# Mutating a minibinder against a RiboL-PSP-HEPN domain protein

The target, a RiboL-PSP-HEPN domain-containing protein from Gammaproteobacteria (possibly just one domain of it): MSHKVQIYPHNDLFNLAYYQLGVINKKVQDGIEDAVGLDCMSCLISLAFTTEALVNFIGKKRVQRWKERDFYKSKMEKVCAQAGVAFSKHTEPYKTLWELKELRDSIAHGKPVELQTEIKDRDELRKAMECEWDKKLVPDYVNSAYDQVKEFERLLFENCKISVGETITSAVLLPK

The starting design, a 73-residue minibinder: MIKKIDVYDYGNSLDIIAYDEDGEETIYIFFNALQAREEGYLYNSDGELVEFDSSEEFIEFFKKYVIEEEEKR

This is the structural model for those sequences.
């Protein structure tokens, strides 16, 4: 029996991010604060990897002599050029995409920090321990980031003529 | 020529089985369907955005896709 299998990491990762966003939004709806920051971190990491997977997907399908191991900015610029748009880390959706890339890099390469400080209570301790990306571990930012990655996907798929048959992880089990 | 189509909806995956006139089966499995189903849109074979308002329309979209793919074979 002959089979055709299509595995699309961007689809797998984006579906994961969507599921994780659903967990976050359900907790917000139910007034549950437990582990929401962890859920947000997980979702943002998934969105960051989704973005690079989308870039590599379009690059492999539409860009001549694609180099998957090139620098992130170079890859993004080439894919955006293929889609007929200019990349700018100062305009949406690219501003958020760049923030996600920086968040991913910060998490992956973060160094341990030791602090000695005079703290009166747990709330002051919590604020002293916050780093820049901790401020993004909130449902509102995660929902906004999801929307921006989704907008980037729409732009790429429409402008690069990507059909459902080219984008969903799938299998076709053919008769003999 | 497709004689029958069966659909098995598992939530995040969708199985569509196309039977030809001889009863031979071609099985289409679509993983990661949850996102597209709940967001209510996909891209058709021409790369155009297609919206749907219900799970029934979502399933019909994939049935139509399978029919089109089988007609190409």
């Amino acid at each position: 029996m002959s089979h055709k299998v299509q595995i699309y990491p961007h689809n797998d990762l984006f579906n994961l991010a969507y599921y994780q966003l659903g967990v976050i939004n359900k907790k917000v709806q139910d007034g549950i604060e437990d582990a929401v920051g962890l859920d947000c971190m997980s979702c943002l990491i998934s969105l960051a990897f989704t973005t690079e997977a989308l870039v590599n997907f379009i690059g492999k399908k539409r860009v001549q002599r694609w180099k998957e191991r090139d620098f992130y900015k170079s890859k993004m610029e080439k894919v955006c050029a293929q889609a007929g748009v200019a990349f700018s880390k100062h305009t949406e959706p690219y501003k958020t995409l760049w923030e996600l890339k920086e968040l991913r890099d910060s998490i992956a390469h973060g160094k341990p920090v030791e602090l000695q400080t005079e703290i009166k209570d747990r709330d002051e301790l919590r604020k002293a321990m916050e780093c820049e990306w901790d401020k993004k571990l909130v449902p509102d930012y995660v929902n906004s980031a999801y929307d921006q990655v989704k907008e980037f996907e729409r732009l790429l798929f429409e402008n690069c003529k990507i059909s459902v048959g080219e984008t969903i992880t799938s299998a076709v089990l053919l008769p003999k | 020529m497709i004689k029958k189509i069966d659909v098995y909806d598992y939530g995040n995956s969708l199985d569509i089985i196309a039977y030809d006139e001889d009863g031979e089966e071609t099985i289409y499995i679509f993983f990661n369907a949850l996102q597209a189903r709940e967001e209510g849109y996909l891209y058709n074979s021409d790369g155009e955005l297609v919206e749907f308002d219900s799970s029934e329309e979502f399933i019909e979209f994939f049935k139509k896709y399978v029919i089109e793919e089988e007609e190409k074979r």

The site on the target had a helical face, including Asp12, Asn15, Tyr18, Lys150 and Glu153, and a loop leading through Val164 and Ile168 into a strand at Ser170 to Leu173. The binder's third strand paired with that strand, its first helix lay against the helical face, and its second helix covered the loop.

All structures and outcomes here were computed, and none was measured. Each mutant was built on the running best, initially the starting design, and compared with it.

## 1. p.Glu24Phe and p.Phe30Asn

Both mutations lay in the binder's third strand, where Glu24 rested on target Pro175 and Phe30 grazed target Thr169 and Ser170. The mutant was predicted to bind worse and was set aside. Its placement was too uncertain to read contacts from. Asparagine suits strands less well than phenylalanine, but either mutation could have been responsible.

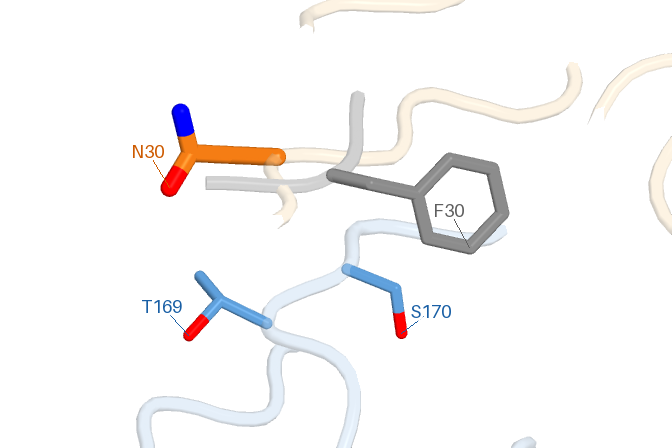
p.Phe30Asn beside target Thr169 and Ser170, with the old side chain gray, the new one orange and target residues blue. In every panel, a dashed line is a polar contact in that particular model; only those that persist from model to model count as bonds in the text.

## 2. p.Asn32Leu

Binder Asn32, in the loop before the first helix, hydrogen-bonded to target Asp12 and lay against target Asn15. Set against the running best, the mutant's modelled binding was judged worse, and no reliable pose emerged. A leucine side chain cannot form hydrogen bonds, so it probably suited this polar patch poorly.

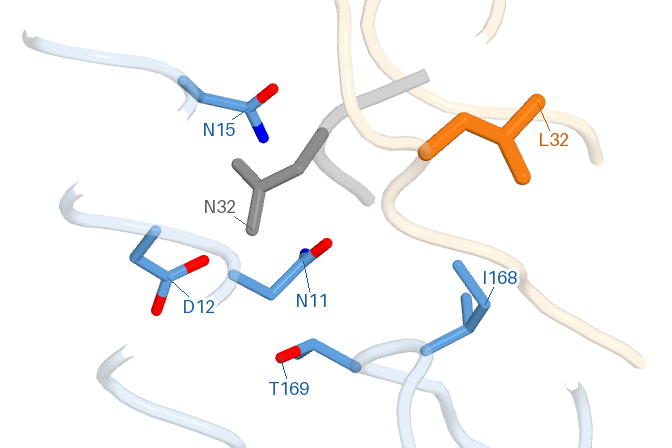
p.Asn32Leu near target Asn11, Asp12 and Asn15.

## 3. p.Gln35Arg and p.Asn44Pro

Gln35, in the binder's first helix, packed against target Phe14 and Tyr18 and hydrogen-bonded to target Tyr146, with a backbone bond to target Asn15. Binder Asn44, in a loop, skimmed target Ser163 and Val164. Predicted binding improved, and this mutant became the running best.

Arg35 kept the aromatic packing and backbone bond, losing the Tyr146 bond but forming a salt bridge with target Glu153. Pro44 touched the target only lightly, though proline may have stiffened its loop. This comparison could not divide the credit.

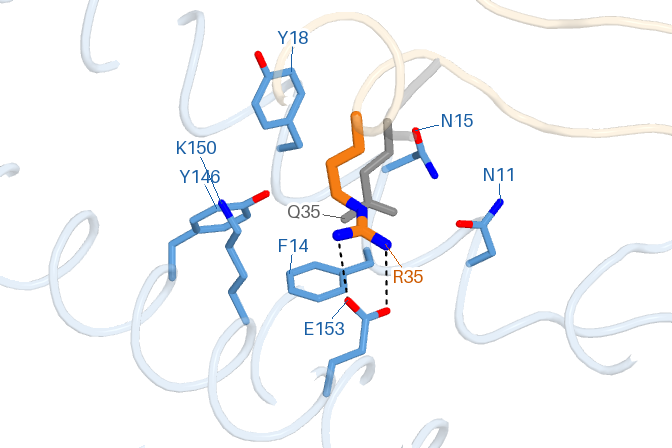
p.Gln35Arg among target Phe14, Asn15, Tyr18, Tyr146 and Glu153.

## 4. p.Glu38Leu and p.Glu39Trp

Both glutamates, in the binder's first helix, leaned on target Tyr18. Glu39 also hydrogen-bonded to target Tyr146 and formed a salt bridge with target Lys150. The computed interface was far worse, and the mutant could not be placed with confidence. Neither hydrophobic replacement could pair with lysine, and tryptophan may also have crowded the site.

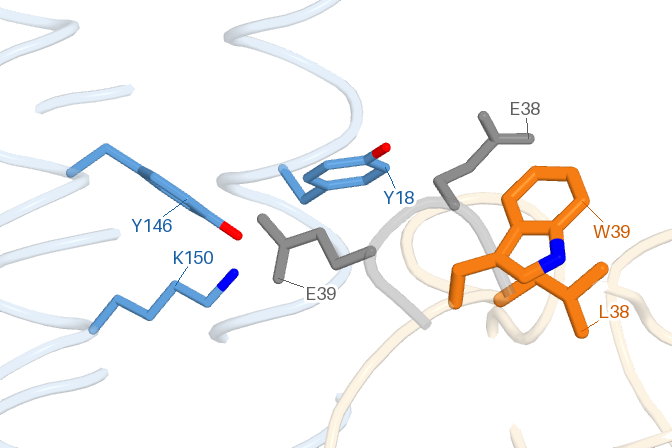
p.Glu38Leu and p.Glu39Trp beside target Tyr18, Tyr146 and Lys150.

## 5. p.Arg35Met

Binder Arg35 lay across target Phe14, Asn15 and Tyr18 and reached target Glu153. Compared with the running best, expected binding was worse. Met35 only brushed Asn15, and nearby binder Asn32 lost contacts with target Asn11 and Asn15. Methionine is long and flexible, but without a polar tip it apparently failed to settle here.

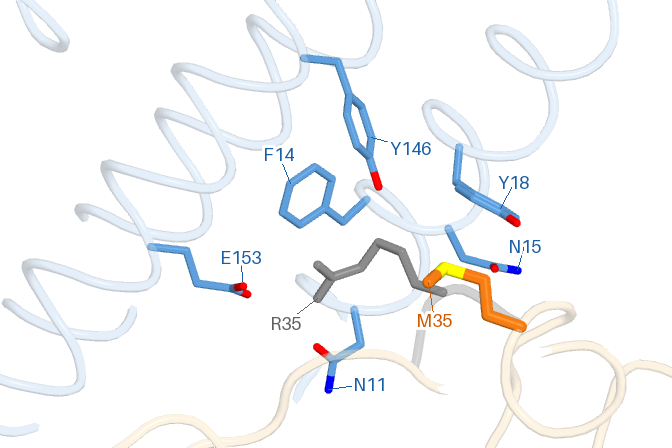
p.Arg35Met near target Phe14, Asn15, Tyr18 and Glu153.

## 6. p.Arg35Met and p.Pro44Gln

The same replacement of binder Arg35 was combined with one at binder Pro44, which lightly touched target Phe157 and Ile162 to Val164. Binding was predicted to deteriorate. The binder shifted, Met35 held no lasting contact, and Gln44 just reached Phe157. Since methionine alone had already been unfavorable, this said little about position 44.

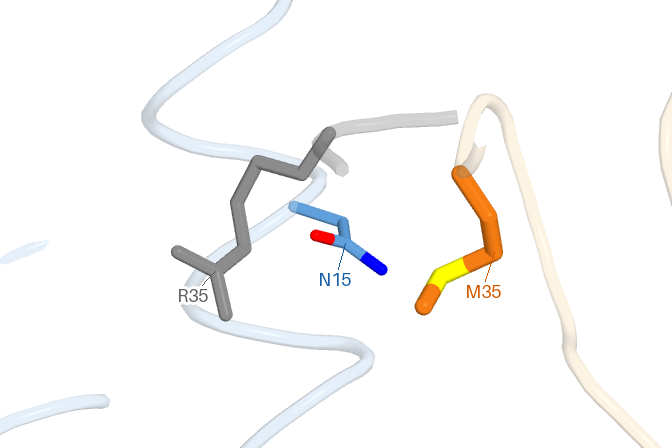
p.Arg35Met near target Asn15, with the earlier binder superposed on the mutant's pose.

## 7. p.Leu34Pro and p.Phe62Gln

Leu34, in the binder's first helix, packed against target Tyr18 and Tyr19 and made a backbone hydrogen bond to target Asn15. Phe62, in its second helix, covered target Ile168. The mutant was predicted to bind far worse and had no dependable pose. Proline lacks a backbone NH and can distort a helix, while glutamine is a poor partner for isoleucine, so both were plausible causes.

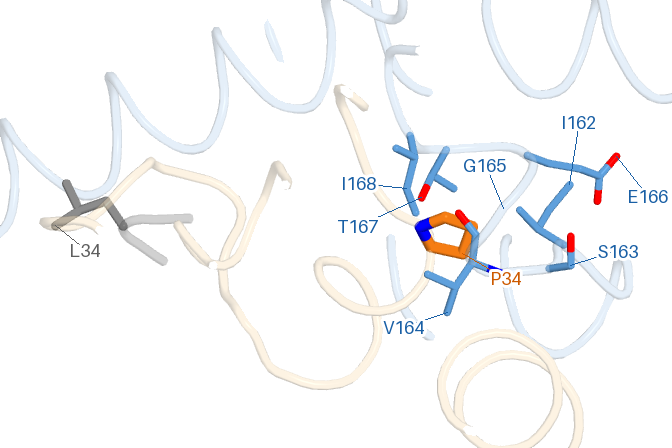
The p.Leu34Pro mutant overlaid on the earlier design's pose, with target Ile162 to Ile168 drawn.

## 8. p.Glu38Ala and p.Tyr65Phe

Binder Glu38 rested on target Tyr18, and Tyr65, in the binder's second helix, on target Gly165 and Ile168. Modelled binding was judged far worse than the running best's, with no trustworthy placement. Alanine removed most of a side chain, whereas phenylalanine removed only a hydroxyl. That made position 38 the likelier suspect, although it was not isolated.

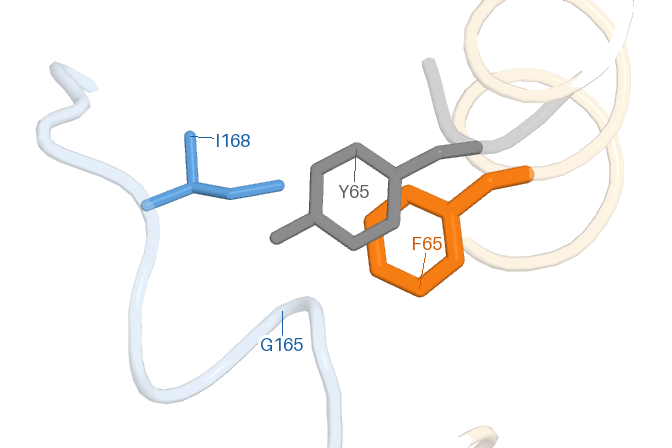
p.Tyr65Phe beside target Gly165 and Ile168, overlaid on the earlier design's pose.

## 9. p.Phe30Thr and p.Glu38Leu

Binder Phe30 now packed against target Thr169 and shared a backbone hydrogen bond with it, while binder Glu38 still met target Tyr18. Predicted binding deteriorated sharply, leaving the pose unresolved. Threonine favors strands, so lost aromatic bulk or the lost carboxylate seemed likelier causes than strand preference. Every mutant lacking Glu38 had fared far worse, though always with a second mutation present.

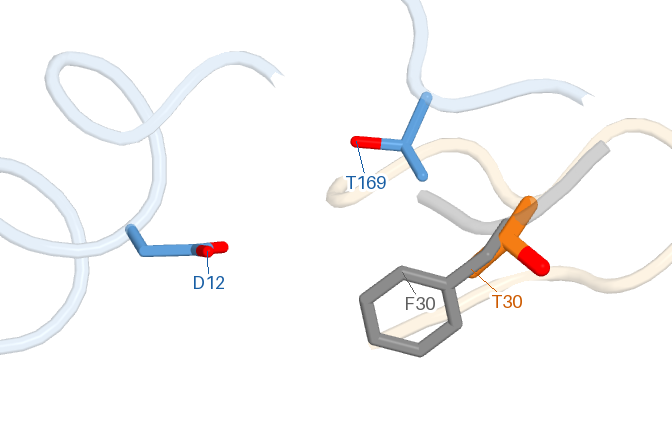
p.Phe30Thr near target Asp12 and Thr169.

## 10. p.Arg35Gln

This mutation restored the original glutamine in place of binder Arg35, the partner of target Glu153, while keeping binder Pro44. The modelled interface bound about as well as before, and the running best stayed.

Gln35 kept the backbone bond to target Asn15 and the packing on target Tyr18. The Glu153 salt bridge was therefore apparently dispensable, and Pro44 may have contributed to the gain in mutant 3.

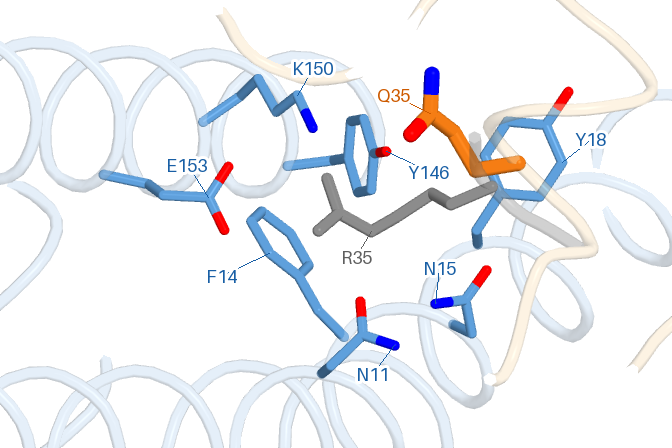
p.Arg35Gln among target Phe14, Asn15, Tyr18 and Glu153.

## 11. p.Arg35Ala

Here binder Arg35, which spanned target Phe14, Tyr18 and Glu153, was cut to a methyl group. Against the running best, computed binding was judged far worse, and no convincing pose was found. Taken with methionine and glutamine, this suggested that the position needed both reach and a polar end, though not necessarily a charge.

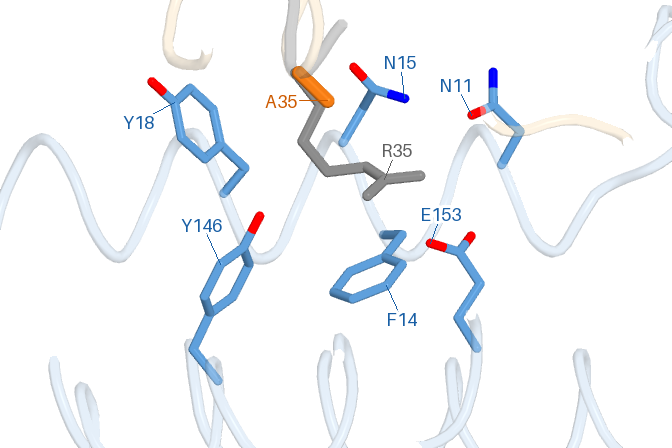
p.Arg35Ala near target Phe14, Tyr18 and Glu153, overlaid on the earlier design's pose.

## 12. p.Phe30Ser and p.Tyr43Trp

Binder Phe30 lay on target Thr169, and Tyr43, in a binder loop, packed against target Glu153 and Arg154. Binding was expected to worsen. Ser30 kept the backbone bond to Thr169 but lost the packing. Trp43 lay against target Val164 and Ile168 instead, and binder Leu42 lost its contact with Val164. Either the smaller strand residue or the relocated ring could explain the decline.

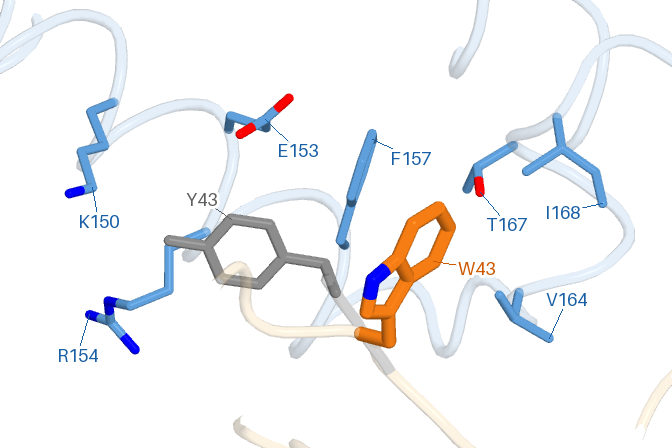
p.Tyr43Trp among target Glu153, Arg154, Val164 and Ile168.

## 13. p.Phe31Arg and p.Ala33Ile

Phe31, ending the binder's third strand, had only glancing contact with target Asn11 and Ile168. Ala33, in its first helix, grazed target Asn15. The mutant was predicted to bind better, and both mutations were carried forward.

Arg31 formed a salt bridge with target Asp12, packed against target Thr169 and shared a backbone bond with it. Ile33 only brushed target Asn15 and Ile168. The contacts pointed toward arginine, which placed a positive charge beside an acid, but neither mutation was tried alone.

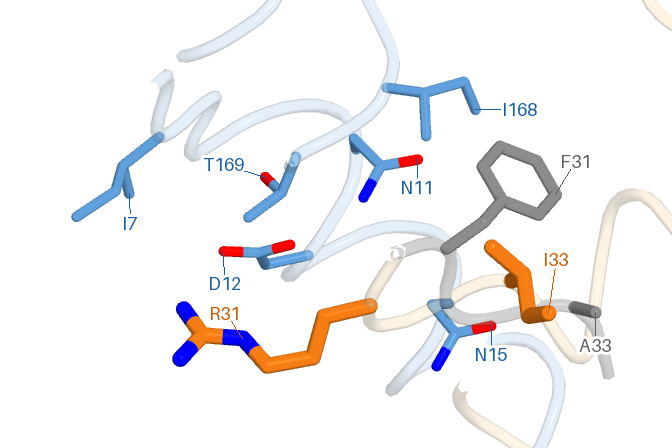
p.Phe31Arg and p.Ala33Ile near target Asp12, Asn15, Ile168 and Thr169.

## 14. p.Thr26Val

Thr26, in the binder's third strand, rested on target Leu174. This mutant's computed binding was judged better, making it the running best. Val26 packed against both target Leu174 and Pro175. Exchanging a hydroxyl for a methyl preserved the branched shape that strands favor and probably matched these nonpolar neighbors better.

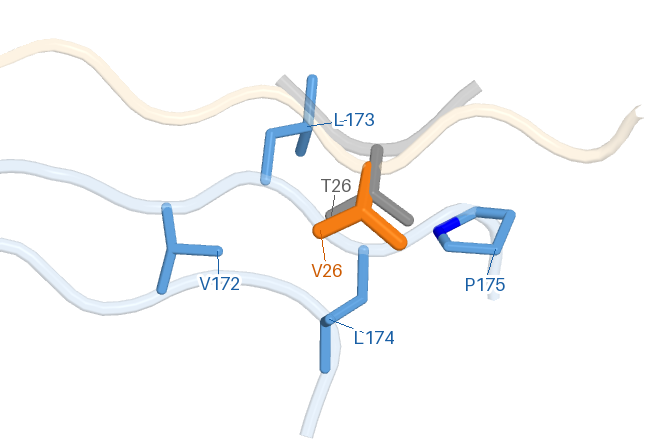
p.Thr26Val beside target Leu174 and Pro175.

## 15. p.Glu24Lys

Binder Glu24 lay against target Pro175. Predicted binding persisted essentially unchanged, and the mutation was not kept. Lys24 touched the same proline, suggesting that this contact relied on the side chain's aliphatic stem and was indifferent to the sign of its charge.

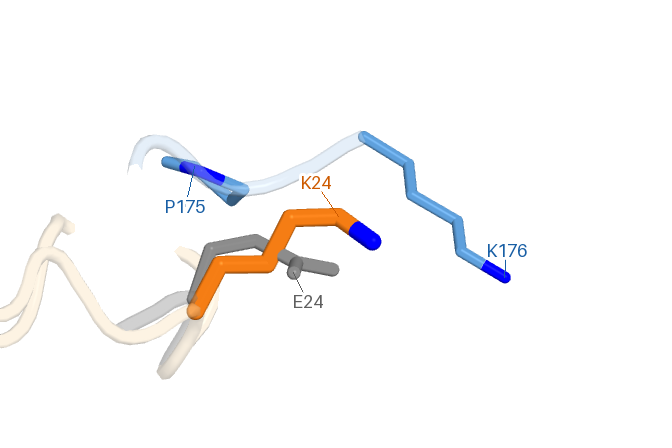
p.Glu24Lys beside target Pro175 and Lys176.

## 16. p.Asn12Asp and p.Asn32Asp

Binder Asn12, in a loop, hydrogen-bonded to target Asn15, and binder Asn32 to both target Asp12 and Asn15. The mutant was predicted to bind far worse.

The binder's new Asp12 made no stable contact. Its Asp32 kept backbone bonds but set a negative charge close to the target's Asp12. Repulsion in place of a hydrogen bond was a likely cause, though the loss at binder position 12 may have added to it.

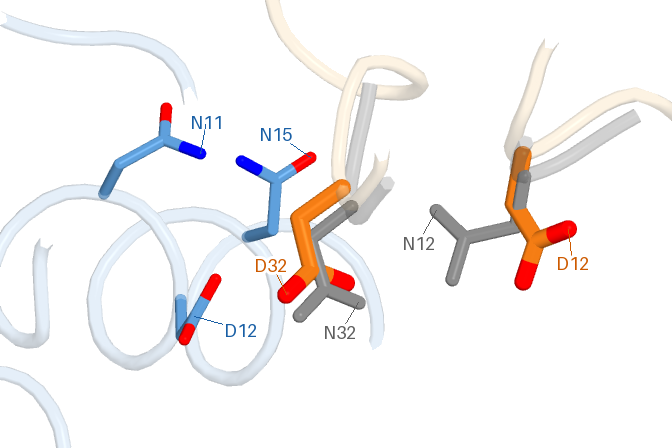
p.Asn12Asp and p.Asn32Asp near target Asn11, Asp12 and Asn15.

## 17. p.Ile27Gln and p.Arg73Asn

Ile27, in the binder's third strand, packed against target Leu173 and paired with its backbone. Arg73, at the binder's C-terminus, touched target Leu174. Modelled binding was judged equivalent, and the running best stayed.

Gln27 kept the backbone bond without the packing, and Asn73 had no regular contact. Binder Ile29 took up packing on Leu173, perhaps compensating.

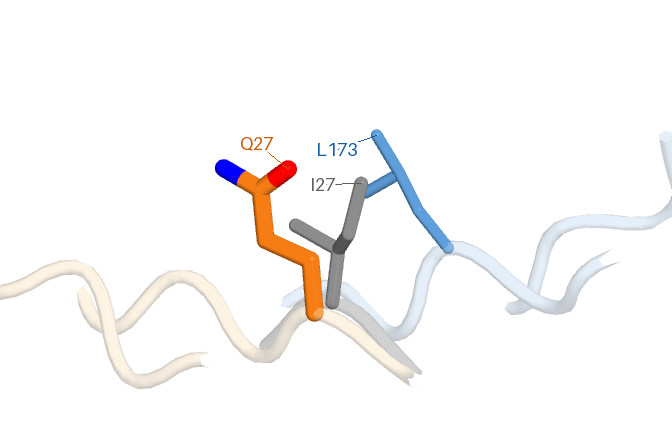
p.Ile27Gln beside target Leu173.

## The final design

The overall best was mutant 14: MIKKIDVYDYGNSLDIIAYDEDGEEVIYIFRNILRAREEGYLYPSDGELVEFDSSEEFIEFFKKYVIEEEEKR

It carried p.Thr26Val, p.Phe31Arg, p.Ala33Ile, p.Gln35Arg and p.Asn44Pro. Its interface was confidently modelled, and its predicted binding was far better than the starting design's.

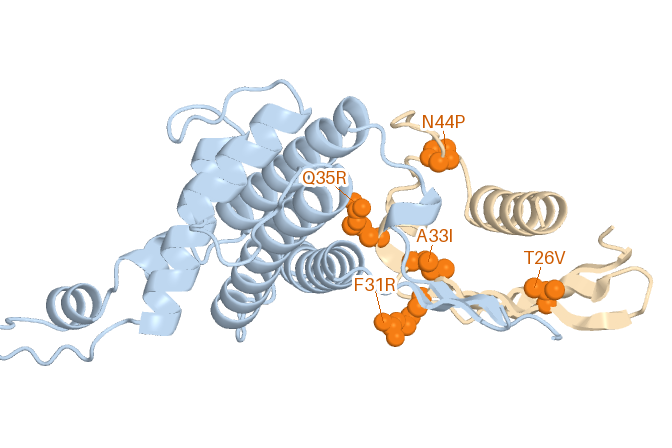
The final complex, with the target pale blue, the binder pale orange and side chains that differ from the start as orange spheres.

## What this target wants from a binder

The predictions favored a binder strand paired with the backbone of target Thr169, Ala171 and Leu173, with nonpolar valine at binder position 26 against target Leu174 and Pro175. Binder positions 24, 27 and 73 tolerated some substitution. Replacing binder Phe30 with small polar residues always accompanied a decline, although never as a lone mutation.

Around target Asp12 and Asn15, they favored a neutral hydrogen-bonding asparagine at binder position 32 and, less certainly, arginine at 31. Leucine at 32 was disfavored, as was a pair of aspartates at 12 and 32.

Against target Tyr18, binder position 35 did best with a long, polar-tipped side chain, arginine or glutamine, and poorly with methionine or alanine. Paired mutations argued for keeping binder Leu34, Glu38 and Glu39 on that same tyrosine, with Glu39 also reaching target Lys150, and for avoiding proline at 34.

Around target Val164, the favored design kept binder Tyr43, Phe61, Phe62 and Tyr65, with Pro44 in the loop, although their separate contributions remained unresolved. Overall, the predictions favored nonpolar packing on the target's strand and loop and matched polar groups on its helical face, where added hydrophobic side chains generally fared poorly.